# Reading the interface of a minibinder for ribosomal protein uL18

The target is large ribosomal subunit protein uL18 from Thermus thermophilus: ARLTAYERRKFRVRNRIKRTGRLRLSVFRSLKHIYAQIIDDEKGVTLVSASSLALKLKGNKTEVARQVGRALAEKALALGIKQVAFDRGPYKYHGRVKALAEGAREGGLEF

The starting minibinder has 94 residues: MSLKELAKKRGMPLHEFLAEIDGIFGGGPMSKEERELRQRLGWLKEVAKVLEESKEPSEDLIEEAKEAFDDMEEFKKENPELMKEFLKKIKERQ

Predicted structure:
């Protein structure tokens, strides 16, 4: 069978889930800023978000991305969200995207 | 009709309008295009919120806003049927 990891995860969630199913950490990069949000895919809503734009972060882009990841994690944990699926989207897992993920893990998110 | 024009017709700031329509694609899996639209709506909402909180927006904020609005317009051109369905759901929700 050639089911993708996403397809297998979707199948599992369909059969058994309440707390951690379909919570997805989504990353988006514009030319100058980085954005992250945790989305409940079943409800289609954003539960928390953080961005370098809203936080007015400046400086090294990798360090800024790490700080955004930490800020997102802090907000998520305040709502009792600990486990998410990391969704790098169309970006490679390196640079700013990797830094954001590392910051989120440092802040307490599991993925 | 643009999302900005719809917000104006509803008499509310764009950021508030976008927050009210959050979840319009809710209930189960989304297509790739719906996920991309959702991501862009989140981006636009964040930018609009910061703009609404600024009395004198910086050049950085103005440029980021232009990028977000231009990107949404391009997405709409590439996905006309999805945008028609999206606008229909907005009408049904409100």
């Amino acid at each position: 069978a050639r089911l993708t990891a996403y397809e297998r995860r979707k199948f599992r969630v369909r059969n058994r889930i309440k707390r951690t199913g379909r919570l997805r950490l989504s990353v988006f990069r514009s030319l100058k800023h980085i954005y992250a949000q945790i989305i409940d895919d079943e409800k289609g809503v954003t539960l928390v978000s953080a961005s370098s734009l809203a936080l007015k972060l400046k400086g090294n882009k990798t360090e800024v991305a790490r700080q955004v990841g930490r800020a997102l994690a802090e907000k998520a944990l305040a709502l009792g969200i600990k486990q998410v699926a990391f969704d790098r989207g169309p970006y490679k897992y390196h640079g700013r995207v990797k830094a954001l993920a590392e910051g989120a893990r440092e802040g307490g998110l599991e993925f | 009709m643009s999302l900005k024009e719809l917000a104006k017709k509803r008499g509310m700031p764009l950021h508030e309008f976008l927050a009210e329509i959050d979840g319009i694609f809710g209930g189960g899996p989304m297509s790739k295009e719906e996920r991309e639209l959702r991501q862009r709506l989140g981006w636009l909402k964040e930018v609009a919120k910061v703009l609404e909180e600024s009395k004198e927006p910086s050049e950085d904020l103005i440029e980021e806003a232009k990028e977000a609005f231009d990107d949404m317009e391009e997405f709409k051109k590439e996905n006309p049927e999805l945008m028609k369905e999206f606008l229909k759901k907005i009408k049904e929700r409100q």

The site spans the target's β-sheet, including Phe28, Tyr35, Gln37 and Gly44 to Thr46. Beside it lie the target loops Ser30 to His33 and Asp41 to Lys43, and the helical residues Leu53 and Ala54. The binder meets this surface with helices 3 and 4 and a glycine-rich loop.

Every structure and binding outcome here is a prediction, with no experimental measurement behind it. Each design makes a replacement in the reference, the best binder so far, and is compared with it.

## The binder's helices and loop against the sheet

What does E63Q, in helix 4, do to the starting design?

Computed binding stays about level, so the reference is unchanged. The binder's Glu63 forms a salt bridge with target Lys32, and glutamine makes a hydrogen bond there instead. A neutral polar partner seems to serve as well as a charged one.

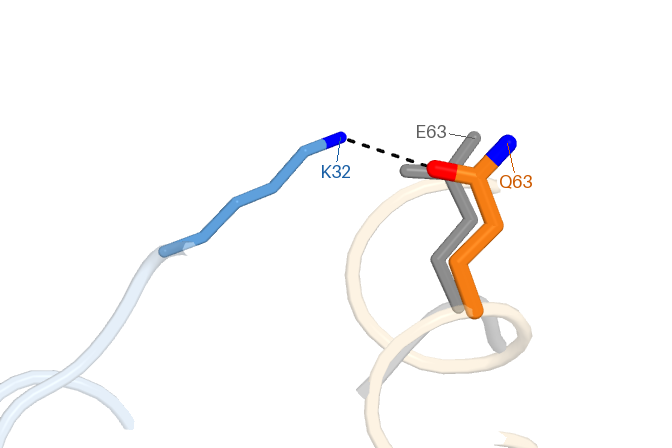
E63Q beside target Lys32, with the old binder overlaid on the new pose, the old side chain gray, the new one orange and the target blue. Here and below, any dashes link polar atoms that lie close in one sampled model; a bond that most other predictions lack is treated as absent in the text.

How does W43Q, in helix 3, compare?

By the model, this design is about as likely to bind, and it is set aside. Tryptophan lies against target Phe28, Ser30 and Tyr35 and hydrogen-bonds to Tyr35. Glutamine gives up that bond and the serine contact but still touches both rings, which suggests that the large indole is dispensable.

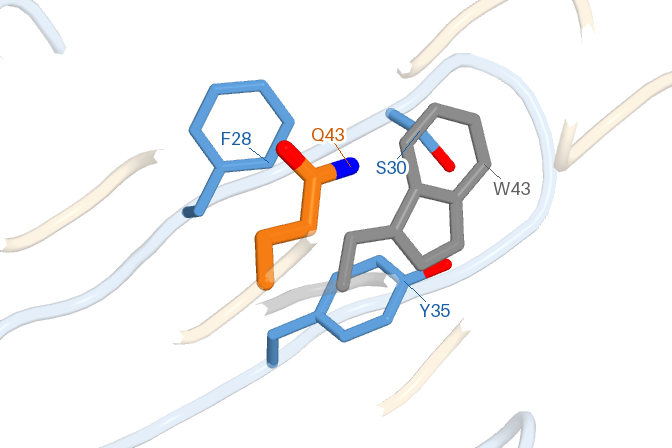
W43Q with target Phe28, Ser30 and Tyr35.

What follows from D22W in the binder's loop?

Predicted binding hardly moves, and the aspartate stays. It touches target Val45 and hydrogen-bonds to the backbone of Thr46, whereas tryptophan spreads over target Ile39, Gly44 and Val45. The pose shifts, and binder Gly23 loses its backbone bond to target Gly44. Added nonpolar contact may simply offset the lost hydrogen bonds.

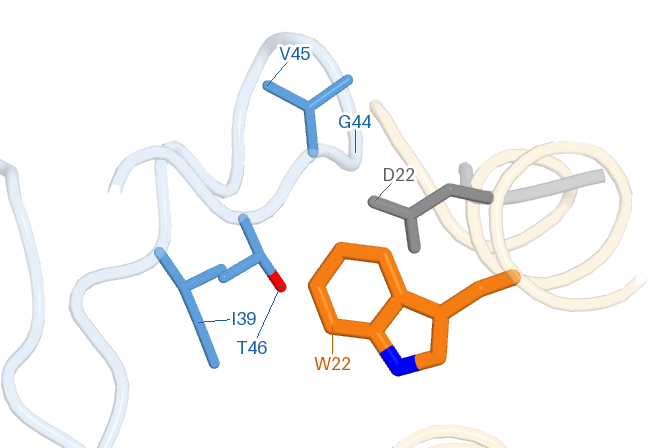
D22W with target Ile39, Gly44, Val45 and Thr46, the old binder overlaid on the new pose.

How does the model respond to E46W in helix 3?

Computed binding goes down, and the replacement is dropped. Glutamate rests against target Tyr35 and Ser51 and hydrogen-bonds to Ser51. Tryptophan covers target Tyr35, Ala36, Gln37 and Ser49, bonding to Ser49 instead, while binder Val50 loses touch with target Ala54. This hydroxyl-rich patch probably suits a carboxylate better than a bulky ring.

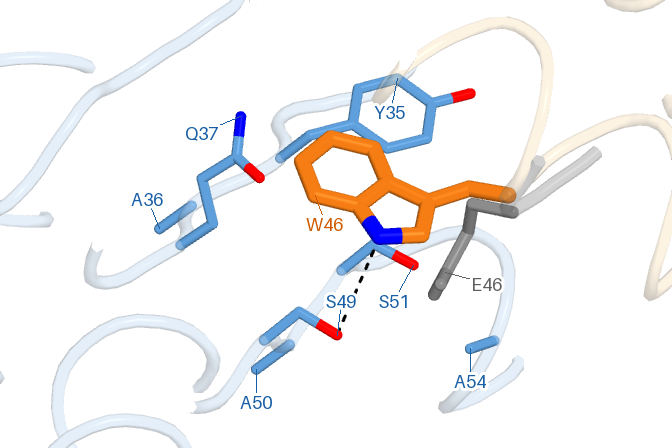
E46W among target Tyr35, Ala36, Gln37, Ser49, Ala50, Ser51 and Ala54.

## Around target His33 and the aromatic patch

What happens with D60E in helix 4?

Computed binding goes up slightly, and this design becomes the reference. Like aspartate, glutamate hydrogen-bonds to target His33, and it adds a salt bridge with target Lys58. Its extra methylene plausibly brings the same negative charge within reach of the lysine.

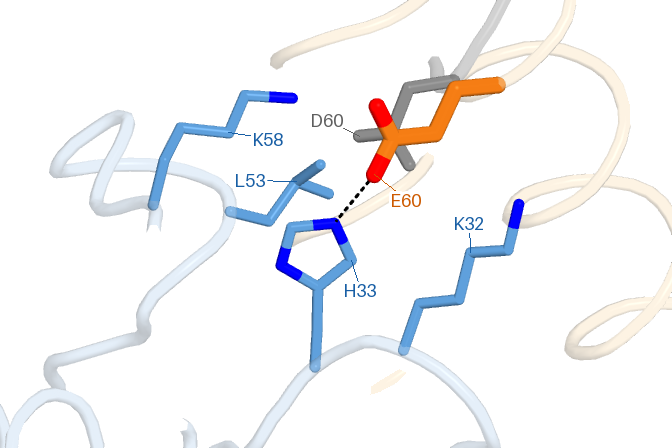
D60E with target Lys32, His33, Leu53 and Lys58.

With D60E in place, what does W43Y do?

The design is more likely to bind, by the model, and W43Y is carried forward. Tyrosine sits against target Phe28 and Tyr35 as tryptophan does, though without the hydrogen bond to Tyr35. It may fit this patch more comfortably, but the contacts alone do not explain the gain.

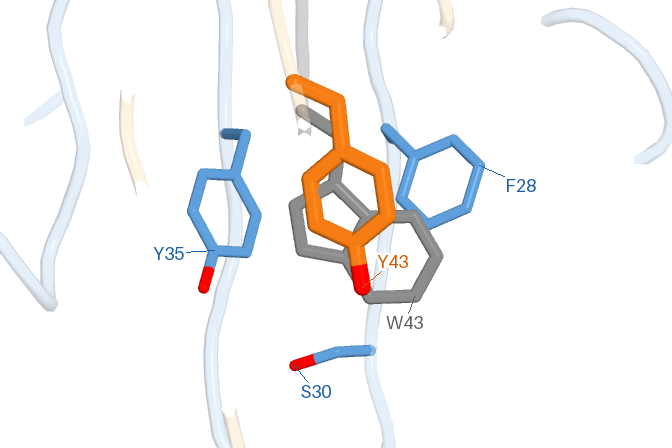
W43Y with target Phe28, Ser30 and Tyr35.

## The start of helix 3 and the periphery

Where does K32E, early in helix 3, leave the design?

Computed binding probably goes down, so the lysine stays. The binder's Lys32 has no lasting contact with the target, and glutamate only grazes target Val13. The replacement reverses a charge, but no specific contact accounts for the likely loss.

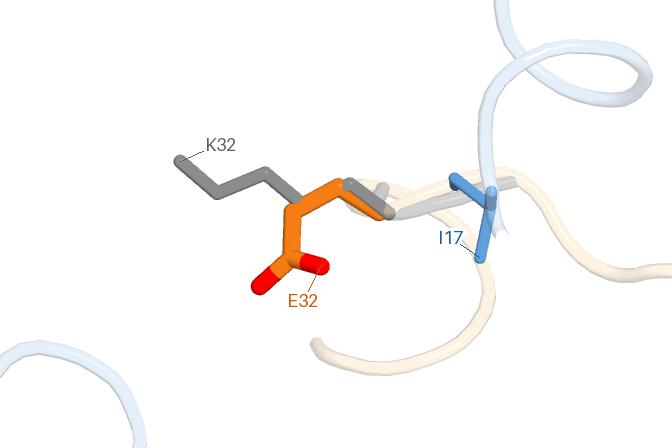
K32E with target Ile17, the old binder overlaid on the new pose.

What is the effect of R38N, further along helix 3?

Computed binding goes up, and R38N joins D60E + W43Y in the reference. Arginine stretches across target Ile39, Gly44 and Val45, with hydrogen bonds to Thr46 and the Gly44 backbone. Asparagine keeps only the contact and bond with Gly44, while neighbouring binder Gln39 gains a hydrogen bond to target Arg24. One possible reading is that a short, neutral side chain satisfies the backbone without bringing more positive charge near that arginine.

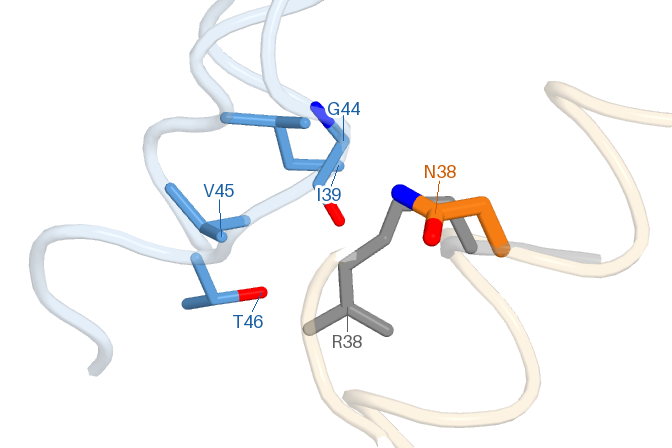
R38N with target Ile39, Gly44, Val45 and Thr46.

How does F86Y, in helix 5, fare?

The model finds binding about equally likely, and the reference stands. Neither ring makes a steady contact with the target, so the added hydroxyl has no evident partner there. Contacts shift elsewhere without a net effect.

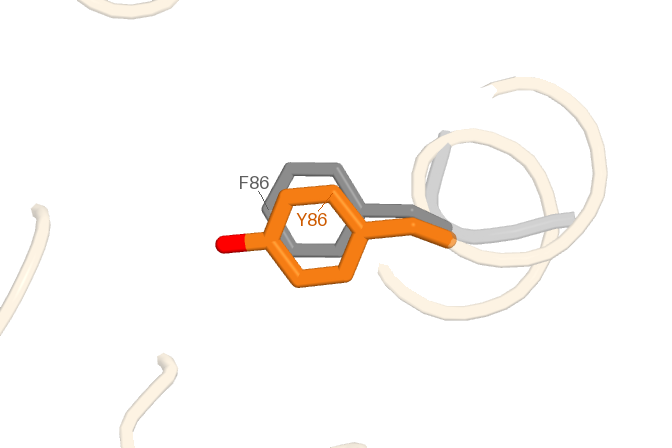
F86Y, with the old binder overlaid on the new pose and no target residue near enough to draw.

## The middle of the sheet and the glycine-rich loop

What comes of Y43N in helix 3?

There is little change in computed binding, and tyrosine is retained. Asparagine loses the contact with target Tyr35, keeps the one with Phe28 and adds a hydrogen bond to target Gln37. The polar bond may compensate for the smaller surface, so an aromatic ring does not appear essential here.

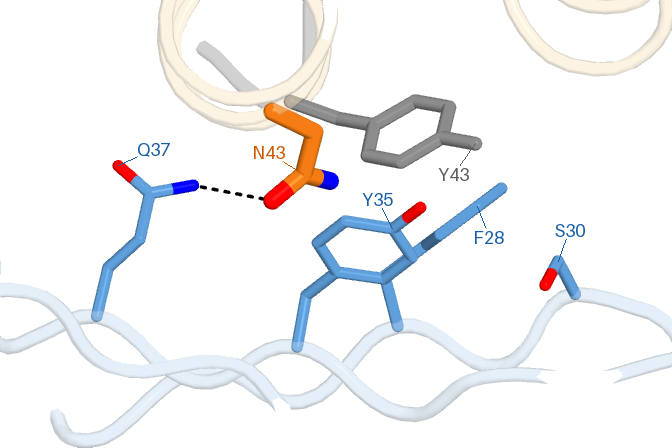
Y43N with target Phe28, Ser30, Tyr35 and Gln37.

What does G26D do in the binder's loop?

It makes the design less likely to bind, by the model, and is discarded. Glycine lightly brushes target Glu42, Lys43 and Gly44, and aspartate brushes only Glu42 and Lys43. Binder Gly27 and Asn38 lose their hydrogen bonds to the backbone of target Glu42 and Gly44, respectively. The loop may need glycine's flexibility here, or the new charge may be repelled by Glu42.

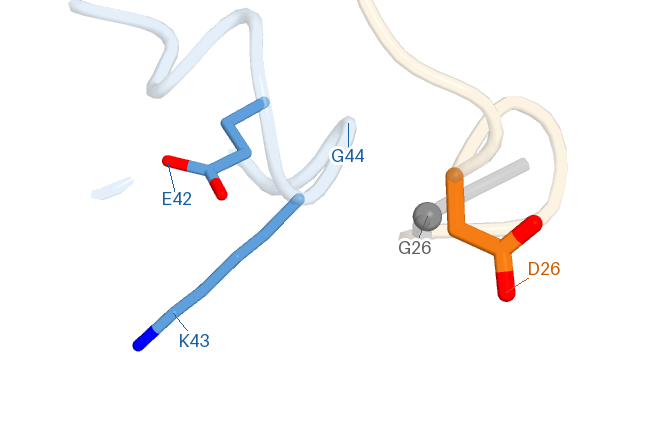
G26D with target Glu42, Lys43 and Gly44.

How does G42Y, in helix 3, turn out?

Computed binding falls, and the reference keeps its glycine. That residue only skims target Gln37 and Thr46. Tyrosine presses against target Tyr35, Ala36, Gln37 and Ser49 and hydrogen-bonds to the backbone of Ala36 and Ala50. However, binder Met30 loses contact with target Asp41 and Gly44, and binder Asn38 loses its bond to Gly44. The ring seems to win local contacts at the expense of the wider fit.

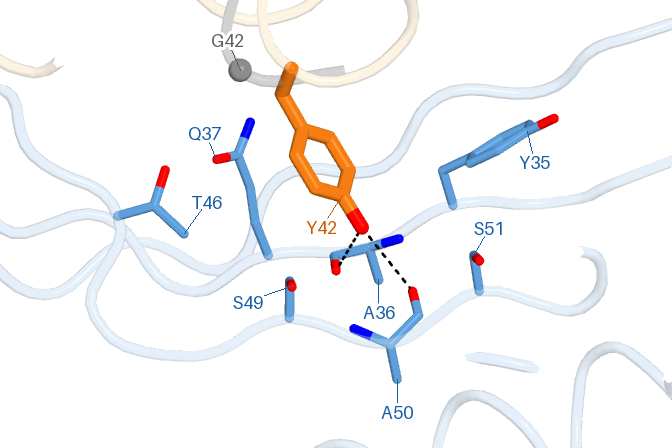
G42Y among target Tyr35, Ala36, Gln37, Thr46, Ser49, Ala50 and Ser51.

## The target's loops and Leu53

What does E63Q do on the D60E + W43Y + R38N background?

Computed binding again holds steady, and the replacement is not kept. This time the salt bridge to target Lys32 disappears with no stable contact in its place. That strengthens the inference that this charge pair contributes little.

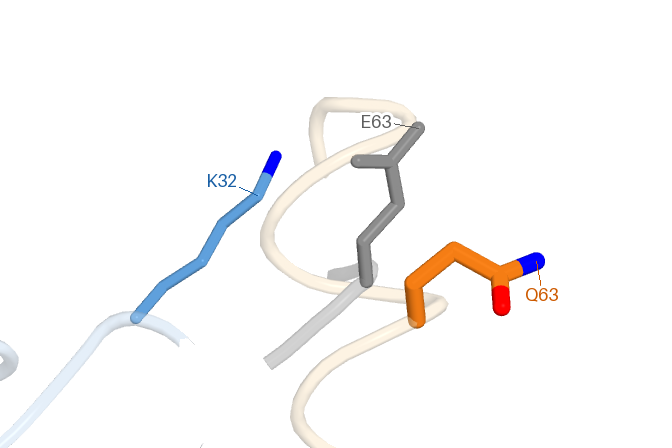
E63Q with target Lys32.

And E64M, at the next position in helix 4?

The design is far less likely to bind, by the model, so glutamate remains. Both side chains lie against target His33 and Leu53, but only glutamate hydrogen-bonds to target Ser30 and Tyr35. Methionine probably leaves those hydroxyls without a good partner, and binder Val47 also loses contact with Tyr35. Adjacent glutamates can evidently matter very differently.

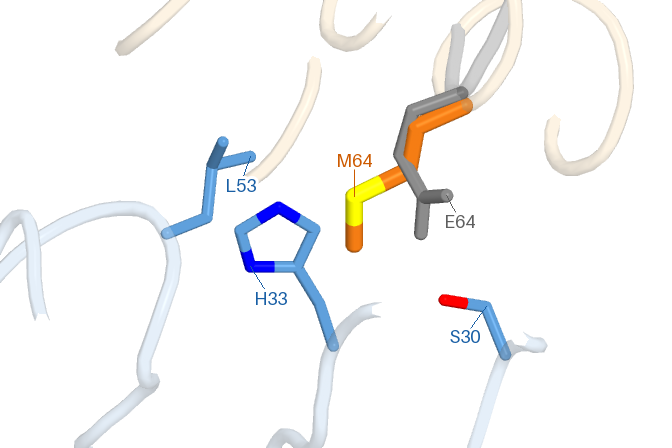
E64M with target Ser30, His33 and Leu53, the old binder overlaid on the new pose.

What is the result of G27R in the binder's loop?

Predicted binding is much the same, leaving the reference as it is. The backbone hydrogen bond from binder Gly27 to target Glu42 is lost, and arginine makes only glancing contact. Binder Gly28 takes over the bond, which may be why the loop tolerates the replacement.

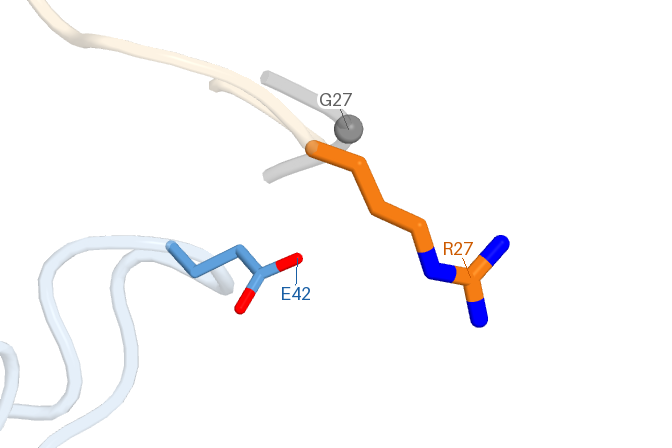
G27R with target Glu42.

How does V50E, in helix 3, affect the design?

Computed binding goes down sharply, and valine is kept. Valine nestles against target Leu53 and Ala54, a small nonpolar patch. Glutamate still touches Leu53 and forms a salt bridge with target Lys56, but it loses Ala54, and binder Gln39 loses hydrogen bonds to target Arg24 and Gln37. The new salt bridge apparently cannot repay the cost of placing a charge on this hydrophobic surface.

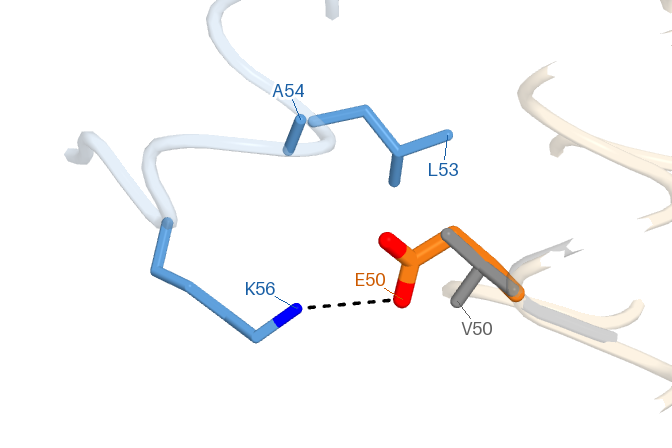
V50E with target Leu53, Ala54 and Lys56, the old binder overlaid on the new pose.

## The whole interface

The best design overall carries D60E + W43Y + R38N and, by the model, is far more likely to bind than the starting design.

Its sequence is: MSLKELAKKRGMPLHEFLAEIDGIFGGGPMSKEERELNQRLGYLKEVAKVLEESKEPSEELIEEAKEAFDDMEEFKKENPELMKEFLKKIKERQ

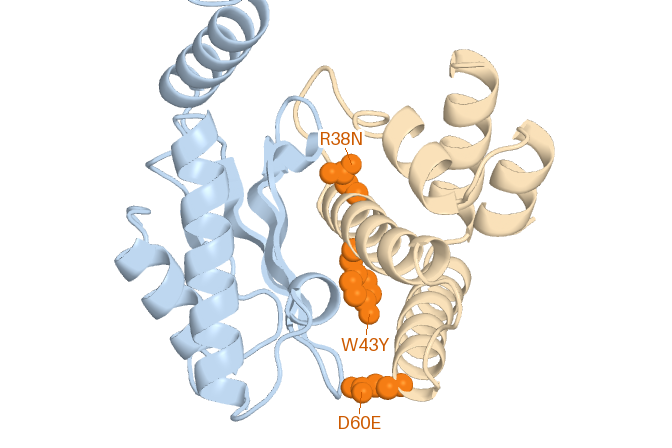
The final complex, with the target pale blue, the binder pale orange and the side chains of D60E + W43Y + R38N as orange spheres.

The predictions most strongly favor keeping binder Glu64, whose carboxylate bonds to target Ser30 and Tyr35, and binder Val50, a compact nonpolar partner for target Leu53 and Ala54. They also favor glutamate at binder position 46, facing target Ser49 and Ser51, and a short neutral amide at 38, against the backbone of target Gly44.

At binder position 43, beside target Phe28, tyrosine is preferred to tryptophan, and asparagine does about as well as tyrosine. Glutamate has a slight edge at 60, although its salt bridge to target Lys58 is absent from the final model. Binder positions 22, 27, 63 and 86 tolerate the replacements tried.

The predictions argue against bulky rings at binder positions 42 and 46, aspartate in place of Gly26 and probably glutamate at 32. Above all, they disfavor a negative charge at 50 and the loss of hydrogen bonding at 64.